# Mutating a minibinder against a Lactobacillales DNA ligase

Target, a DNA ligase from Lactobacillales (possibly a single domain): MLKNEYFVFTGTLTTMTRKQAQFIIEGLQGNFQNSVTRKTTRLVIGYSPIDLLRGYSPSQKIVDSKKAIDSGQKLMMMSEKEFLEFLAQFFNLLSKGI

Starting minibinder, 87 residues: MSEKKFRETVEALAKLAKNAFRSGNKKLAMFALMTIAVAYASNGRSAEEMIEFIKREIGEEDLGLSDEELEKIYRIGERYVEVMRAA

The two are predicted to dock like this:
Amino acid sequence: MLKNEYFVFTGTLTTMTRKQAQFIIEGLQGNFQNSVTRKTTRLVIGYSPIDLLRGYSPSQKIVDSKKAIDSGQKLMMMSEKEFLEFLAQFFNLLSKGI
Amino acid sequence: MSEKKFRETVEALAKLAKNAFRSGNKKLAMFALMTIAVAYASNGRSAEEMIEFIKREIGEEDLGLSDEELEKIYRIGERYVEVMRAA
Repeated sequence: MLKNEYFVFTGTLTTMTRKQAQFIIEGLQGNFQNSVTRKTTRLVIGYSPIDLLRGYSPSQKIVDSKKAIDSGQKLMMMSEKEFLEFLAQFFNLLSKGI
Repeated sequence: MSEKKFRETVEALAKLAKNAFRSGNKKLAMFALMTIAVAYASNGRSAEEMIEFIKREIGEEDLGLSDEELEKIYRIGERYVEVMRAA
């Protein structure tokens, strides 16, 4: 249930803007967050071309998410593709009459 | 939600869906349409209202979905609202 999911986004999504992702999550009664908190359950990691230009340096959101996971928080890091697959599977189950 | 927030939400999602259909990203387009259906069902709006809105905002030539298919999308939205209330 998206009601209990708390999403944070980092990097650039290729399929939609950050605001459009927020509209989807909030329209589905999920929770959109601007930063990682103790409630965060999903970190969606998009593309970051600036890291290629400056050499790789993990975003603060990735660092904070790894710290939370190491401390026992049930937080999943996911790619943009995994995010879209997560939503697709959810609607597929609903279409089968759950 | 307020009428203003409802309108802003469904209009933004319709624009997302239209762009997704035009770029061949059917999965994203369907996400946007299903989110619109959830918004309509949760705000007491009918399937007919949603279908009229979707056809107006996206256009039948870009949409490629029948009224029957749009009705099914609305029904999924209704189920979503039902499941969320039970949780």

The site was largely helical and hydrophobic. Binder helix 1 lay against target Q20, F23 and I24, helix 2 against target L28, L87, A88 and F91, and helix 4 against both ends of the target chain. All structures and outcomes here reflect a prediction model's judgment, not laboratory measurement.

Each round mutated the baseline, meaning the best design so far.

## Round 1: A87F

A87F scored about level with the starting design. The binder's terminal alanine had grazed target M1 and K3, and phenylalanine only grazed K3, apparently finding little to rest on. It was not kept.

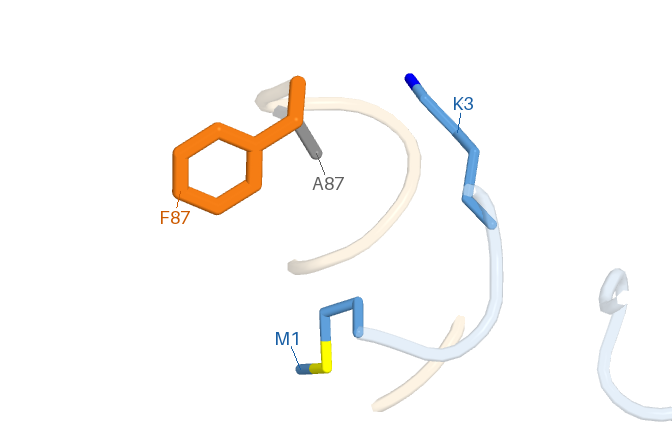
A87F beside target M1 and K3, with the old side chain gray, the new one orange and target residues blue. Throughout, dashed lines are the polar contacts of just the one model drawn; only those that persist from model to model count as bonds in the text.

## Round 2: F31Y

F31Y, in helix 2, was predicted to be harmless but no improvement. Phenylalanine had packed against target L84, L87 and A88, whereas tyrosine met A88 and F91. The added hydroxyl seemed tolerated, and the baseline stood.

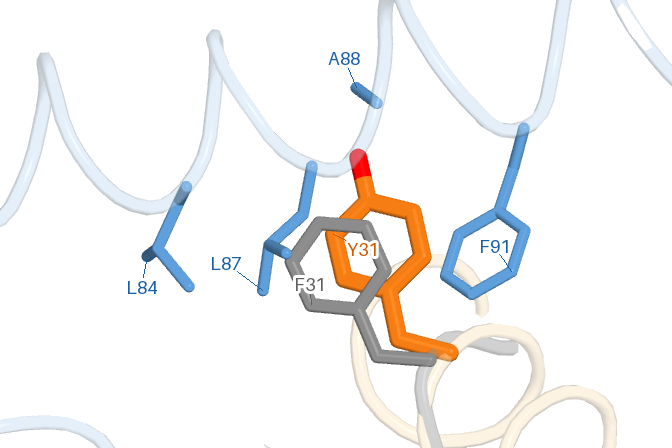
F31Y with target L84, L87, A88 and F91.

## Round 3: Y80V

Y80V, in helix 4, made the design far less likely to bind, by the model. Tyrosine had contacted target L28, F90 and L94 and hydrogen-bonded to the L28 backbone. The variant could not be placed reliably, plausibly because valine lacks both the reach and the hydroxyl.

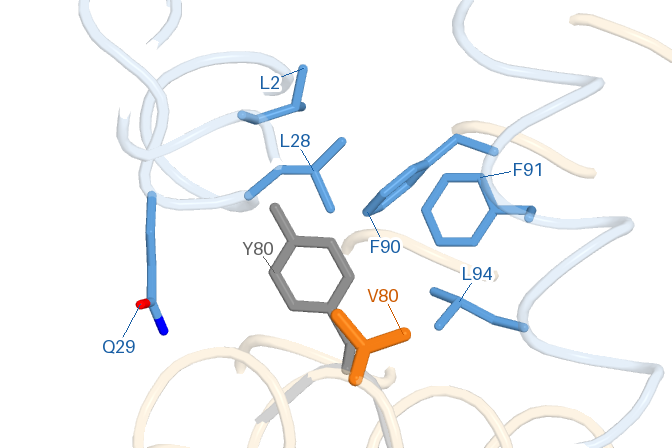
Y80V laid onto the earlier pose, near target L28, F90 and L94.

## Round 4: L16H and V83D

Together, L16H and V83D scored far below the baseline. Binder L16, in helix 1, had rested on target Q20 and I24, and binder V83, in helix 4, on target M1. No dependable complex emerged. Either polar replacement might have spoiled hydrophobic packing.

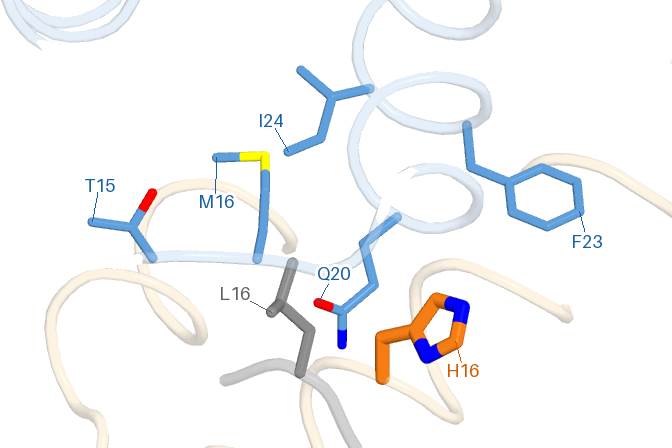
L16H near target M16, Q20 and I24.

## Round 5: L13W

The helix 1 mutation L13W was predicted to be very harmful. Leucine had sat against target F23, and with tryptophan the binding geometry became uncertain. The much larger ring system may not have fitted between the helices.

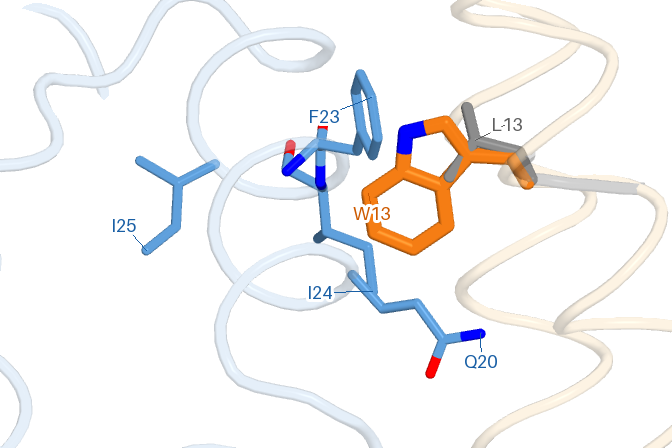
L13W superimposed on the earlier pose, beside target Q20, F23 and I24.

## Round 6: R79D

With R79D, in helix 4, the design scored below the baseline. Arginine had touched target G97 and hydrogen-bonded to its backbone. Aspartate is shorter, oppositely charged and unable to donate such a bond, which might explain why the model settled on no clear arrangement.

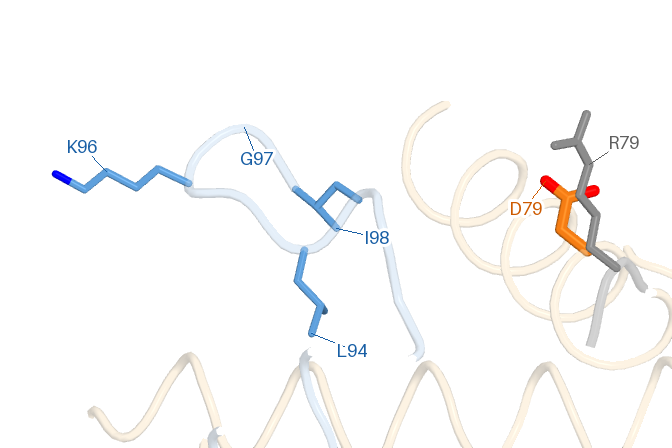
R79D near target L94, K96, G97 and I98.

## Round 7: M34F

M34F, in helix 2, was predicted to be helpful and replaced the starting design as the baseline. Methionine had packed against target F91, and phenylalanine reached target L28 as well. A rigid aromatic ring probably filled this hydrophobic patch better. Elsewhere, binder I76 gained target L94, while binder R79 lost its hydrogen bond to target G97.

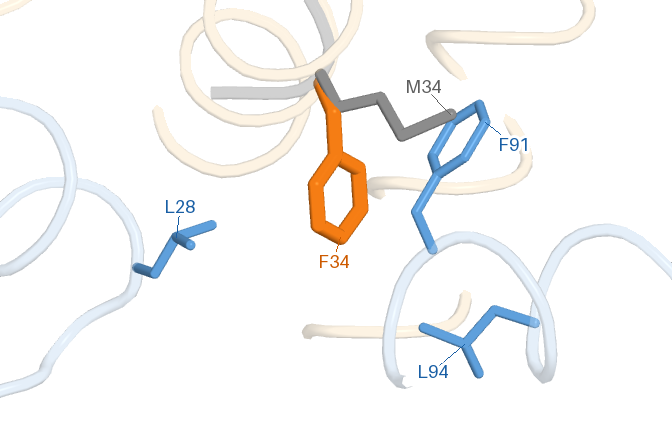
M34F with target L28, F91 and L94.

## Round 8: F34Y

F34Y left the design about as likely to bind, by the model. Tyrosine held target F91 but lost target L28, while changes elsewhere included a salt bridge from binder K5 to target E26. Either ring seemed acceptable, and the baseline kept F34.

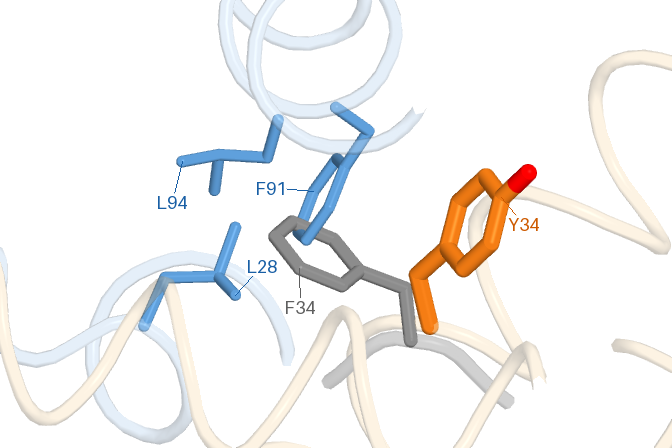
F34Y with target L28, F91 and L94.

## Round 9: F31Q

F31Q scored far below the baseline. Phenylalanine had covered target L87 and A88, and the glutamine variant had no trustworthy placement. A polar amide was probably a poor match for that nonpolar surface.

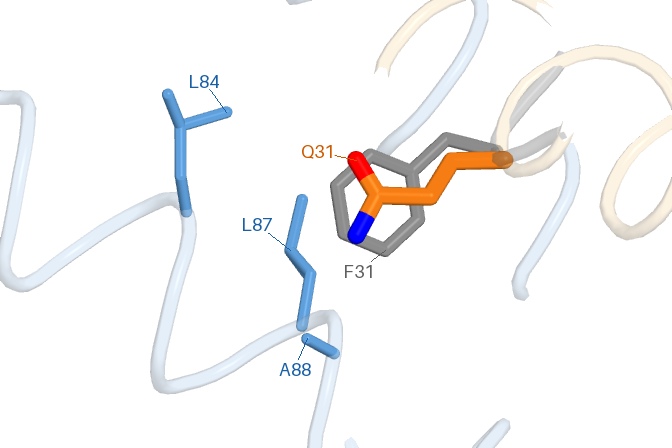
F31Q laid onto the earlier pose, beside target L84, L87 and A88.

## Round 10: N25E and F31W

The pair N25E and F31W was predicted to be very harmful. Binder N25, in a loop, had only brushed target T15, while binder F31 lay on target L87 and A88. The variant's position was unresolved. Tryptophan may have been too bulky, but the new charge could also have contributed.

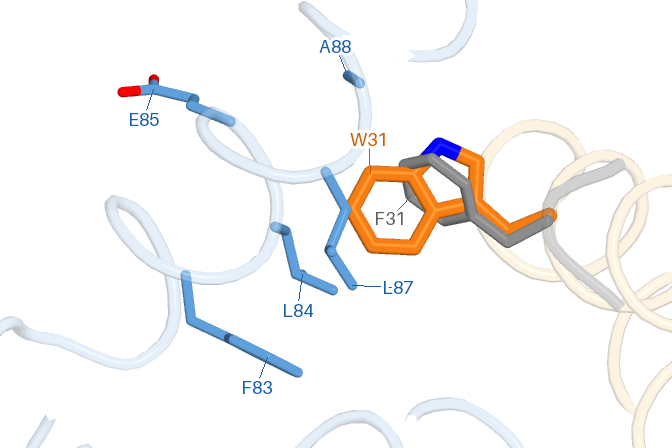
F31W near target L84, L87 and A88.

## Round 11: A12E and M30I

A12E with M30I made the design far more likely to bind, by the model, and both entered the baseline. In helix 1, alanine had contacted only target F23. Glutamate kept that contact, reached target K19 and Q20, and hydrogen-bonded to Q20. In helix 2, isoleucine packed against target F91, which methionine had scarcely reached. Binder K5 also formed a salt bridge with target E26.

The pair appeared to match a polar side chain to a polar edge and a branched hydrocarbon to an aromatic surface, though neither mutation was tested alone.

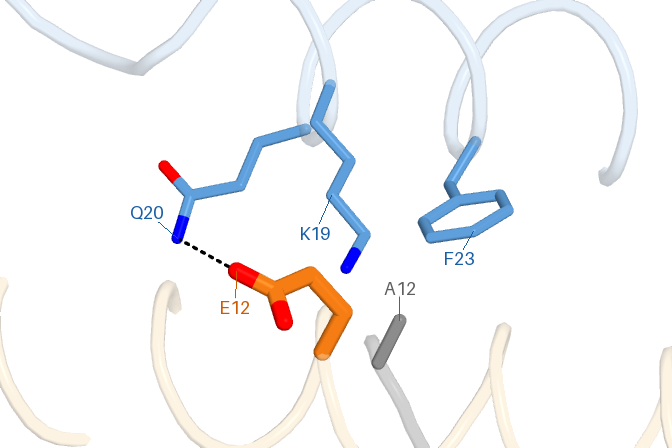
A12E with target K19, Q20 and F23.

## Round 12: E12Q and I76M

Combining E12Q and I76M gave a design that scored far below the new baseline. Glutamine kept target F23 but no longer packed against K19 or Q20, and bonded to Q20 through its own backbone. In helix 4, methionine retained target F91 and S95 but lost L94 and I98. The missing charge, the looser packing or both could have been responsible.

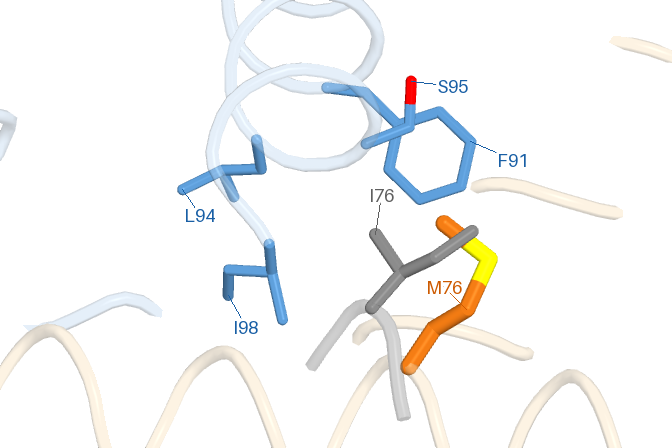
I76M with target F91, L94, S95 and I98.

## Round 13: F31I

F31I scored above the baseline and was carried forward. Isoleucine kept target I24, L87 and A88, gave up L28 and F91, and added L84. Among other shifts, binder K27 reached target A88, and binder Y80 gained a hydrogen bond to the backbone of target L2. A compact hydrophobic residue may have let its neighbors settle more comfortably.

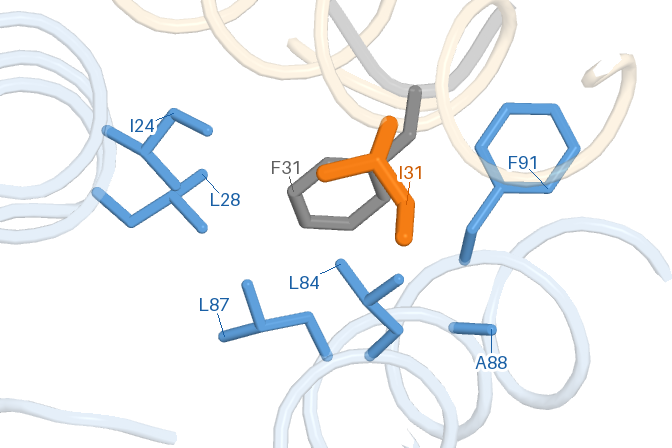
F31I among target I24, L28, L84, L87, A88 and F91.

## Round 14: R79K and V83I

R79K and V83I, both in helix 4, were predicted to be harmless together, without improving the baseline. Lysine lay against target L94 as arginine had, and isoleucine against target M1 as valine had. These conservative mutations preserved chemistry and contacts, and neither was kept.

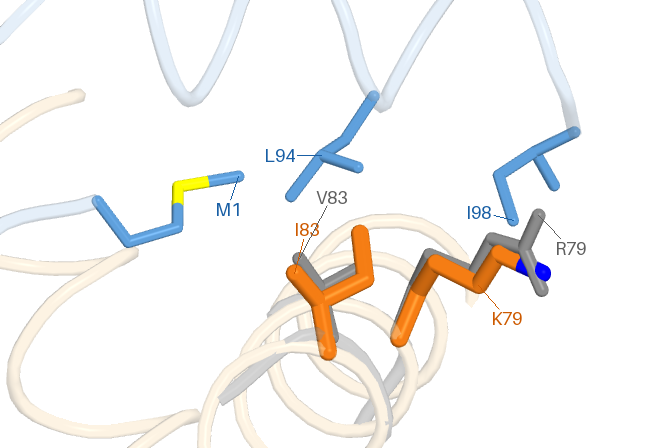
R79K and V83I with target M1, L94 and I98.

## Round 15: F34L

By the model, F34L made binding less likely. Phenylalanine had spanned target L28, F90 and F91, but leucine met only F91, and binder I30 and I31 also lost contacts. Hydrophobicity alone seemed insufficient here.

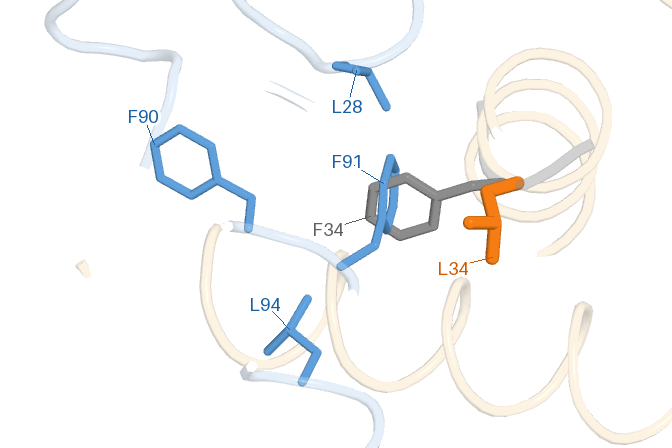
F34L with target L28, F90, F91 and L94.

## Round 16: F34V

F34V scored below the baseline. Valine likewise kept only target F91, and binder I30 again lost that residue. Since tyrosine had been tolerated with the same lone partner, aromatic size and shape probably mattered more than the list of contacts.

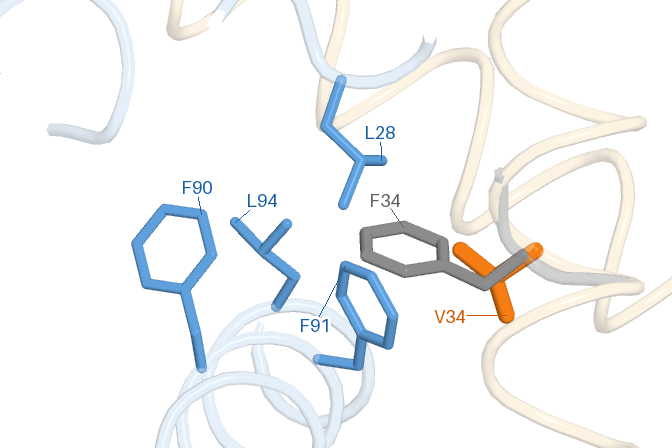
F34V with target L28, F90, F91 and L94.

## The resulting design

The best design came from round 13, carried A12E, M30I, F31I and M34F, and scored far above the start, with a confidently predicted interface.

Final sequence: MSEKKFRETVEELAKLAKNAFRSGNKKLAIIALFTIAVAYASNGRSAEEMIEFIKREIGEEDLGLSDEELEKIYRIGERYVEVMRAA

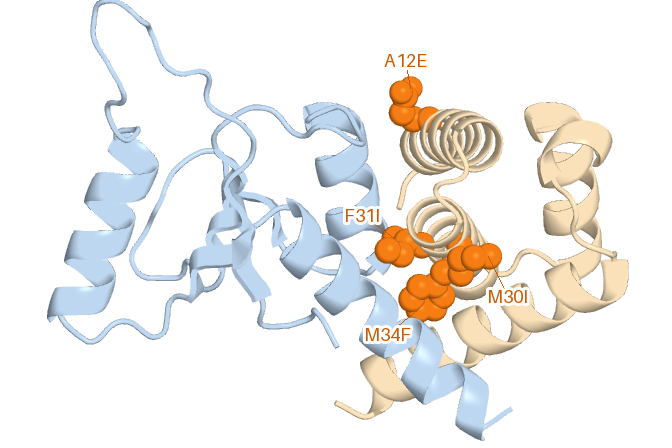
The whole final complex, with the target pale blue, the binder pale orange and side chains that differ from the start as orange spheres.

## What this target wants from a binder

The predictions favored a hydrophobic center on binder helix 2: an aromatic ring at position 34 against target F91, and a compact isoleucine at 31 against target I24, L84, L87 and A88. They also favored binder E12 and I30 as a pair, with glutamate bonding to target Q20 and isoleucine resting on target F91.

On either side, the model preferred leucine at binder position 13 against target F23, and tyrosine at 80 for both packing and hydrogen bonds to the target backbone. Binder position 79 accepted a long, positive side chain, and 83 a branched hydrophobic one.

By these predictions, the binder mutations to avoid were tryptophan at 13, glutamine at 31, aliphatic residues at 34, aspartate at 79 and valine at 80. L16H with V83D, N25E with F31W, and E12Q with I76M were also strongly disfavored, although each was judged only as a pair.